The surface this binder covers is one face of a helix, the loop that follows it, and a neighbouring patch where another loop runs into a second helix. Nonpolar side chains fill the middle, with polar groups and charges around the rim. The target is a response regulator transcription factor from Serratia, and the binder is a 65-residue minibinder with three helices.

Target sequence: MALDVQLNKSVVIIEDHPSVRFALRTILSTENNIDVIGEASNGQEGILAVKKLKPDLIILDLILPDTNGLELVFNIKNHAANSKILIFSSHDPRIYAEKLAAIGCNGYISKSCTTEEILSMVRSVLAGYNCFPSNSQWSKEVKTSDTGDIVNRLTHRELTIFIALAKGQSNIGIAQALNISEKTVSTHKLNIKKKLNLNSSVEIASFAILHGLINGG

Starting binder: MSPVEYRKKWIKDALELLPEKKLKQVVKRLKELKEEYKDSGDPEYYETYKASKKVLKEYRERLSQ

Computed backbone of the complex, before any changes:
Amino acid sequence: MALDVQLNKSVVIIEDHPSVRFALRTILSTENNIDVIGEASNGQEGILAVKKLKPDLIILDLILPDTNGLELVFNIKNHAANSKILIFSSHDPRIYAEKLAAIGCNGYISKSCTTEEILSMVRSVLAGYNCFPSNSQWSKEVKTSDTGDIVNRLTHRELTIFIALAKGQSNIGIAQALNISEKTVSTHKLNIKKKLNLNSSVEIASFAILHGLINGG
Amino acid sequence: MSPVEYRKKWIKDALELLPEKKLKQVVKRLKELKEEYKDSGDPEYYETYKASKKVLKEYRERLSQ
Repeated sequence: MALDVQLNKSVVIIEDHPSVRFALRTILSTENNIDVIGEASNGQEGILAVKKLKPDLIILDLILPDTNGLELVFNIKNHAANSKILIFSSHDPRIYAEKLAAIGCNGYISKSCTTEEILSMVRSVLAGYNCFPSNSQWSKEVKTSDTGDIVNRLTHRELTIFIALAKGQSNIGIAQALNISEKTVSTHKLNIKKKLNLNSSVEIASFAILHGLINGG
Repeated sequence: MSPVEYRKKWIKDALELLPEKKLKQVVKRLKELKEEYKDSGDPEYYETYKASKKVLKEYRERLSQ
């Protein structure tokens, strides 16, 4: 005999690919205690939806057409500090795991996970667990550490500017988007080049594509 | 397994477990996505839509018995 009042958990999905949004909505709909209360196809829509709806969980793609997911996490935490954040991405989680955890994400789902793995991760994060791939001795190998080390050598602001530069945005455009001076953008650009041992802005785009930090297309 | 094949499998698995009370909202959402696919010309989106529609039709037929 069940007389319990079940507390529904609200979810917002931020993902630009419509078939992925539909698949996630359909998967989550199998859980009676989970309601998808909003969807967004870009970062701007995502911020507005999170501010309005204050969901229990945000499922967020790292790569969006108008911003990167790391910057979006900071904006979300400013507007909905109690929302759990679960990253859903095609990228290797080991590249991003330390940075994502440090900036307040609660977990990571690969887009190569099974339906049950997706549900299990969502349930765990909603239950209050942080669900990142653990650093096993396999993950300590040099080649994986090199890629993850690159992401971790940059501050979150530097990584945001790095991605924008790699996508070909101008110093002026970046300064306006981030509400900072062009001089500040130039200072970050210099620091990025020093930290990554890059000699020119052209190398920034090539480096980002080579290491899977941006989509080549 | 390709990204499209993962998406098809996710949808098939989920629709087989979907509570009947949730069916209407899923059908509505699928119809909305049809319009997005119609203009894209992207075969991956269209294949995902077709697979979803087929599985959903089979599910609805079971419910009507």

None of these binders has been made or assayed, so every structure and outcome is a prediction. Each round compares a variant with the reference, the best design so far, and substitutions always refer to the binder.

## Round 1: L18Y

What happens if L18, in the loop after the binder's first helix, becomes tyrosine?

Result: A large predicted loss, and leucine stays. L18 rests against target S29, whereas the variant cannot be placed reliably on the target. The longer, rigid ring may not fit this corner.

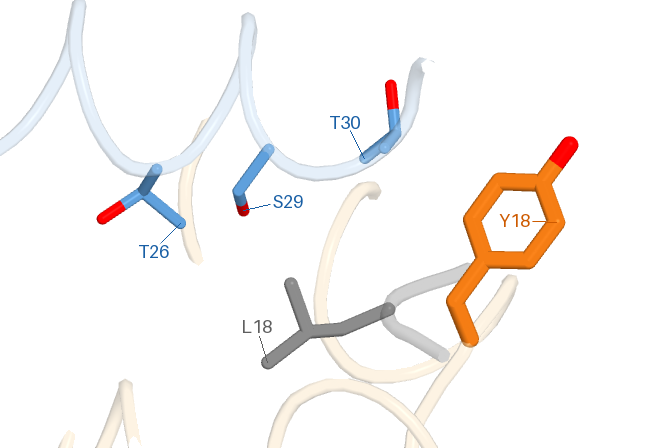
L18Y beside target T26, S29 and T30, with the old side chain gray, the new one orange and target residues blue. Here and below, any dashes link polar atoms that lie close in one sampled model; a bond that most other predictions lack is treated as absent in the text.

## Round 2: W10Q, L33P and Y37F

How does the binder fare with W10Q in helix 1, together with L33P and Y37F in helix 2?

Result: It scores far below the reference and is set aside. In the reference, W10 lies among target A23, I27, F88, K111, T115 and I118, L33 touches target P18 and F22, and Y37 hydrogen-bonds to the backbone of target S19. The variant has no dependable pose. Proline inside a helix is a natural suspect, but this round cannot separate the three substitutions.

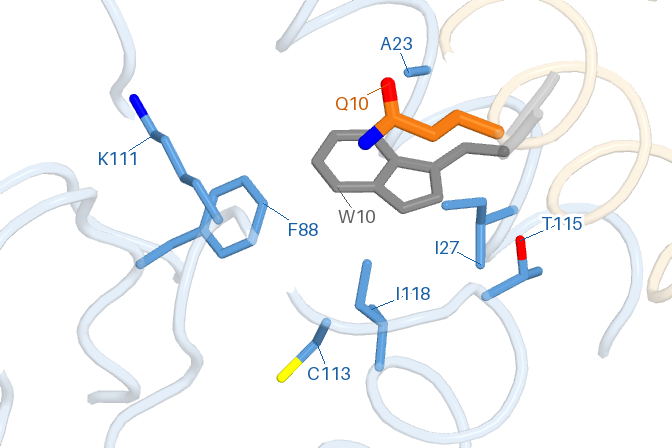
W10Q, overlaid on the earlier design's pose, with target A23, I27, F88, K111, C113, T115 and I118.

## Round 3: A14L

Does a larger nonpolar side chain help in helix 1, with A14L?

Result: Computed binding goes down sharply, so alanine remains. Its methyl group sits against target T26 and I27, and with leucine the binder's placement becomes uncertain. The helices probably approach too closely here for extra carbons.

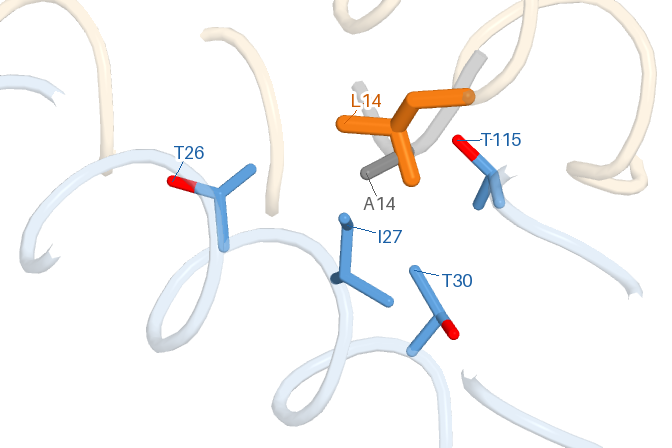
A14L with target T26, I27, T30 and T115.

## Round 4: I11W

And what of I11W, one turn earlier in the same helix?

Result: The calculation strongly disfavors it, and isoleucine is kept. I11 nestles against target F22 and A23, while the tryptophan variant yields no trustworthy complex. An indole may simply be too broad for that space.

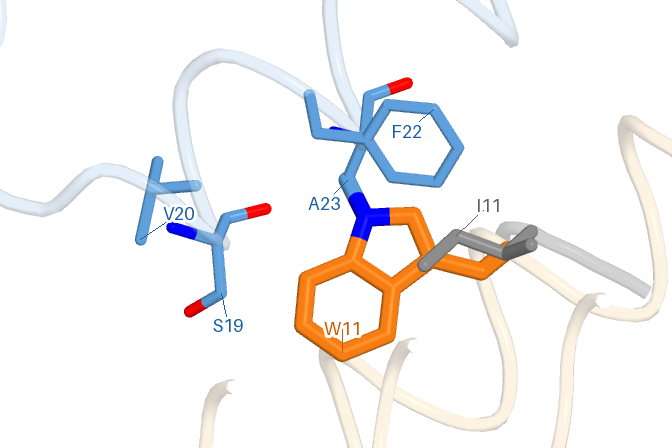
I11W with target S19, V20, F22 and A23.

## Round 5: K22R

K22R keeps the positive charge near the start of helix 2. Does the form of that charge matter?

Result: A predicted gain, making this the new reference. Lysine hydrogen-bonds to the backbone of target S29. Arginine lies against that serine, bonds to the backbone of target E31, N32 and I34, and forms a salt bridge with target D35. Its guanidinium group donates hydrogen bonds in several directions, which likely suits the loop's carbonyls.

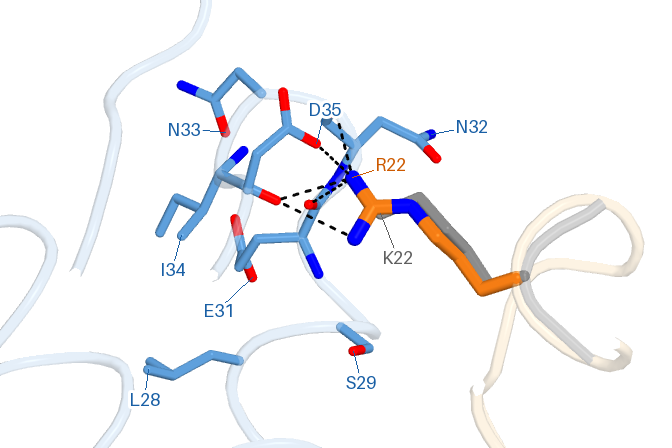
K22R with target S29, E31, N32, I34 and D35.

## Round 6: R29V

Suppose R29, midway along helix 2, becomes valine. Which way does the prediction move?

Result: The variant is expected to be a much weaker binder and is dropped. R29 sits near the like charges of target R21 and R25, but it also leans on target F22 and pairs with target E39. Valine gives no convincing pose. It removes the repulsion, yet offers this charged patch no polar partner and is less suited to a helix, either of which could matter.

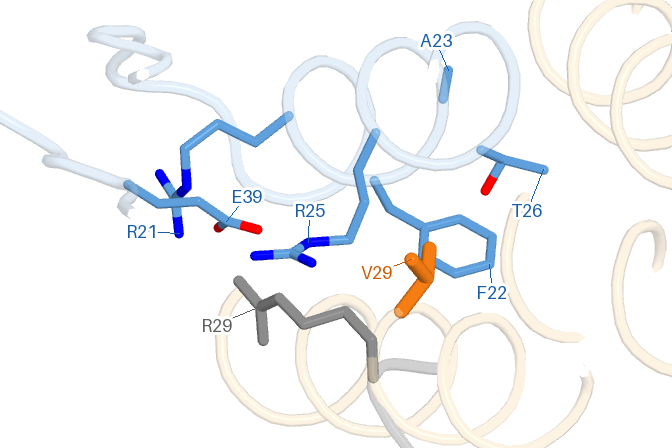
R29V, overlaid on the earlier design's pose, with target R21, F22, R25 and E39.

## Round 7: T48Q

What does a longer polar side chain do in helix 3, with T48Q?

Result: Computed binding falls a long way, leaving the reference unchanged. T48 touches target S19, and the glutamine variant has no well-defined position on the target. A compact residue may be all that fits.

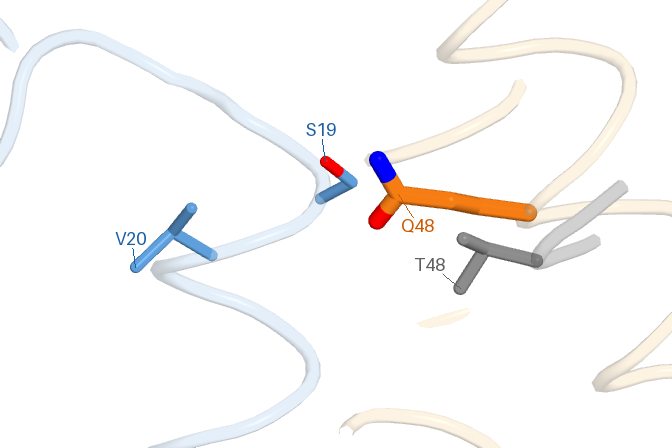
T48Q, overlaid on the earlier design's pose, with target S19 and V20.

## Round 8: Y45D

Also in helix 3, Y45D trades an aromatic ring for a short acid. What follows?

Result: The calculation favors it, and D45 is carried forward. Tyrosine only grazes target S19. Aspartate hydrogen-bonds to target H17 and to the side chain and backbone of S19, and touches P18. A carboxylate plausibly suits the start of this target helix, where backbone NH groups lack partners. Binder D42 also gains a bond to target H17, while binder L15 loses contact with target T26.

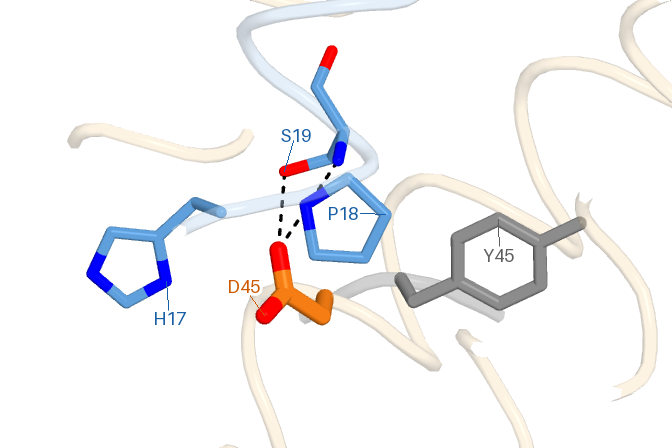
Y45D with target H17, P18 and S19.

## Round 9: D45T

How does threonine compare at the same position, with D45T?

Result: It scores about level with the reference, which keeps D45. Threonine merely brushes target H17, P18 and S19, without the aspartate's hydrogen bonds. The contacts do not explain the tie, which suggests that replacing tyrosine with something small and polar matters more than those bonds.

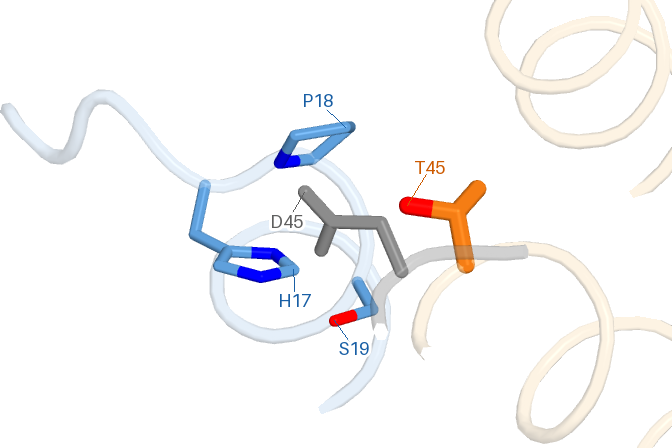
D45T with target H17, P18 and S19.

## Round 10: R29D and D39K

What if two charges in helix 2 are reversed at once, through R29D and D39K?

Result: Computed binding goes up, and both join the reference. D29 still touches target F22 and R25, giving up the salt bridge to target E39 but escaping the repulsion from target R21 and R25. An acid may complement those arginines as valine cannot. Binder K39 has no lasting contact with the target, though neither substitution is tried alone.

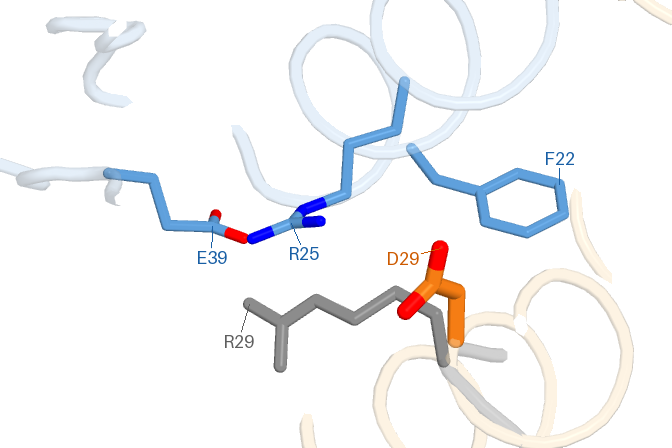
R29D with target F22, R25 and E39.

## Round 11: R7F

Back in helix 1, what comes of exchanging a charge for an aromatic ring, with R7F?

Result: The predicted loss is large, and R7 stays. Arginine hydrogen-bonds to target S19 and lies against S19 and V20, whereas phenylalanine only touches S19. Binder Y6 and D13 also lose hydrogen bonds to target S112 and T115, respectively. The rigid ring may unsettle this end of the helix.

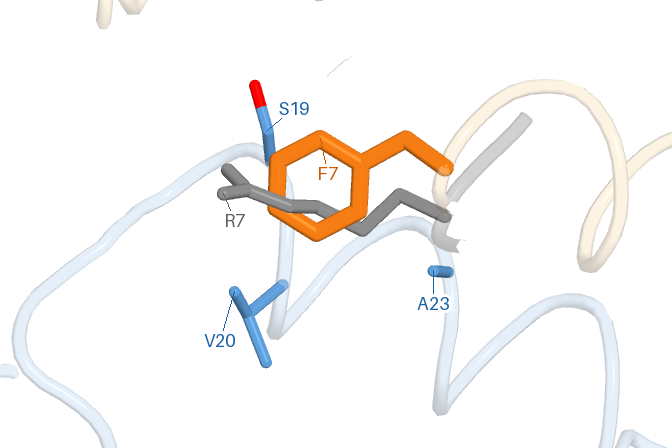
R7F with target S19, V20 and A23.

## Round 12: W10Q, E35K and V55L

W10Q returns, now with E35K in helix 2 and V55L in helix 3. How does this combination do?

Result: It scores above the reference, and all three are kept. Q10 gives up much of tryptophan's packing, including target F88 and I118, but still touches I27 and bonds to the backbone of C113. It adds a hydrogen bond to the backbone of target K111, and its own backbone bonds to target T115. Binder K35 and L55 make no persistent target contact, but the credit cannot be divided.

The loss in round 2 now seems more likely to involve L33P or Y37F, although the surrounding sequence differs. The hydrogen bonds lost in round 11 disappear here too, so they alone probably do not explain that outcome.

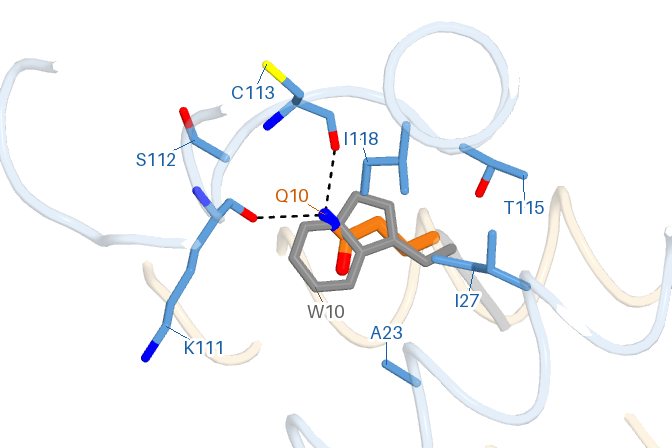
W10Q with target I27, K111, C113, T115 and I118.

## Round 13: E36Q

Does removing a negative charge from helix 2, with E36Q, change anything?

Result: Computed binding holds roughly steady, and E36 remains. Glutamate forms a salt bridge with target R21 but sits near the negative target E39. Glutamine hydrogen-bonds to that arginine instead, and both touch target P18. The lost attraction and the relieved repulsion may cancel.

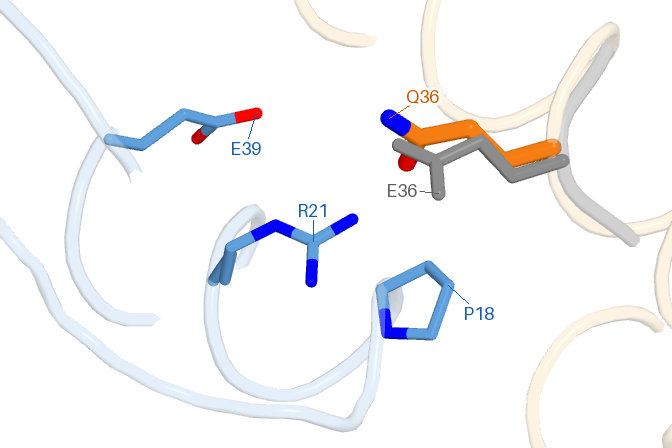
E36Q with target P18, R21 and E39.

## Round 14: Y6I

What is the effect of Y6I, near the beginning of helix 1?

Result: There is no clear predicted gain or loss, so the reference keeps tyrosine. Both side chains rest on target S112, a contact that apparently needs no aromatic ring.

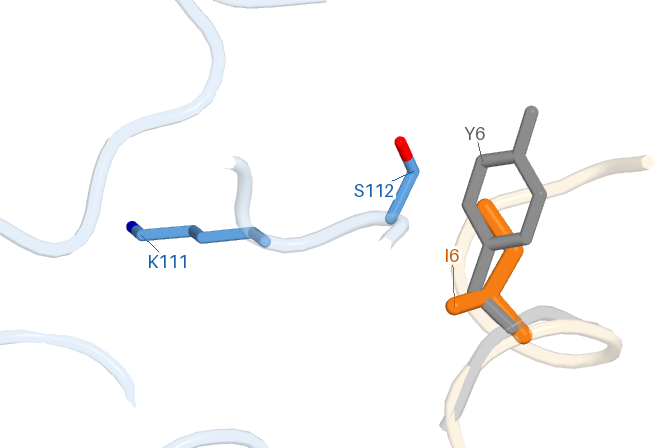
Y6I with target K111 and S112.

## Round 15: K21S

How does the design respond when K21S shortens a side chain at the start of helix 2?

Result: It is expected to bind about as well, and the reference stands. Lysine lies against target N32, which serine scarcely reaches. This contact at the rim seems to contribute little.

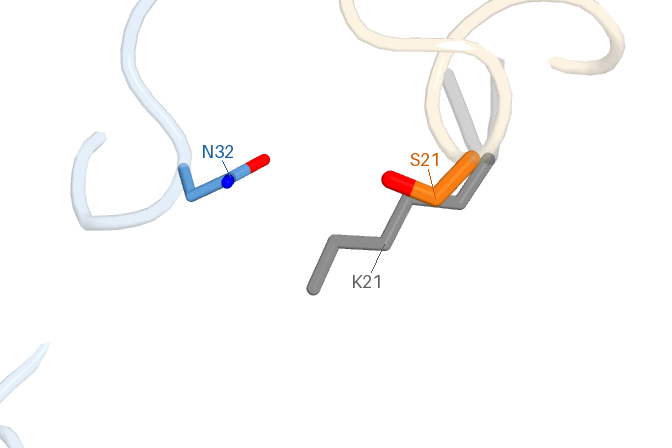
K21S with target N32.

## Round 16: Y6S, A14H and E36W

What about Y6S and A14H in helix 1, combined with E36W in helix 2?

Result: The calculation heavily disfavors the set, and none is adopted. In the reference, Y6 meets target S112, A14 meets target T26 and I27, and E36 pairs with target R21. No reliable complex emerges for the variant. Crowding by histidine would agree with round 3, but the other substitutions may contribute.

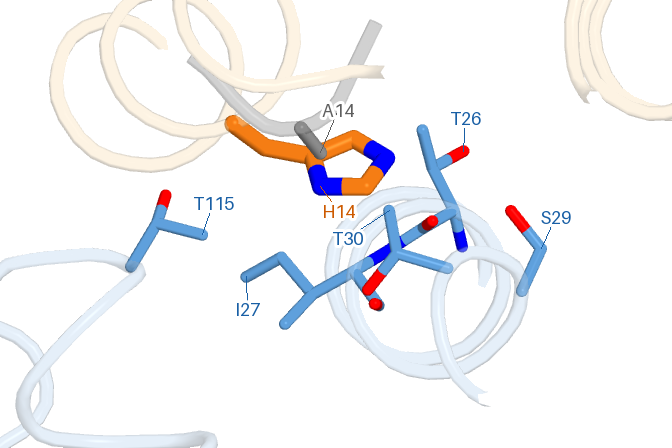
A14H with target T26, I27, S29, T30 and T115.

## The best design

The best design of the series carries W10Q, K22R, R29D, E35K, D39K, Y45D and V55L. It is expected to be a much stronger binder than the start, and its interface is modelled with confidence.

Final binder: MSPVEYRKKQIKDALELLPEKRLKQVVKDLKELKKEYKKSGDPEDYETYKASKKLLKEYRERLSQ

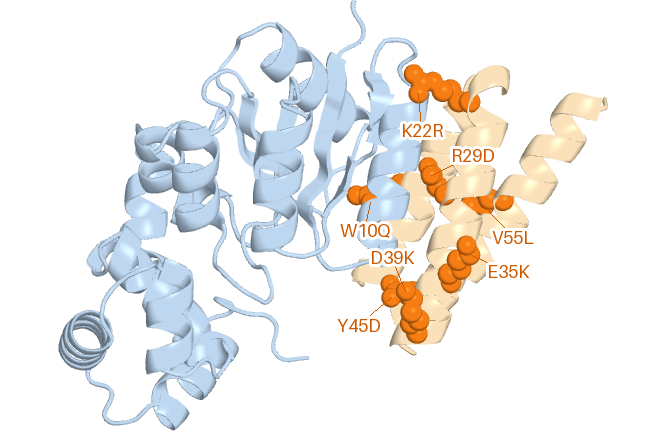
The final complex, with the target pale blue, the binder pale orange and side chains that differ from the start as orange spheres.

## What this target wants

In the middle of the site, the predictions favor closely fitted nonpolar side chains: binder I11 against target F22 and A23, a small A14 against target T26 and I27, and L18 beside target S29 and T30. Binder V26, L30 and L33 also gather around target F22, though none is varied alone.

Around the rim, they favor polar groups matched to the target's backbone and charges. That means arginine at binder position 22 for the loop leading to target D35, arginine at 7 beside target V20, and small polar residues at 45 and 48 near target S19. Binder D29, which pairs with target R25 in the final model, and Q10, which reaches the backbone of target K111 and C113, are each favored as part of a combination. Binder positions 6, 21 and 36 tolerate the single substitutions tried.

The predictions argue against added bulk at binder positions 11, 14, 18 and 48, against nonpolar replacements at 7 and 29, and, less certainly, against proline within helix 2.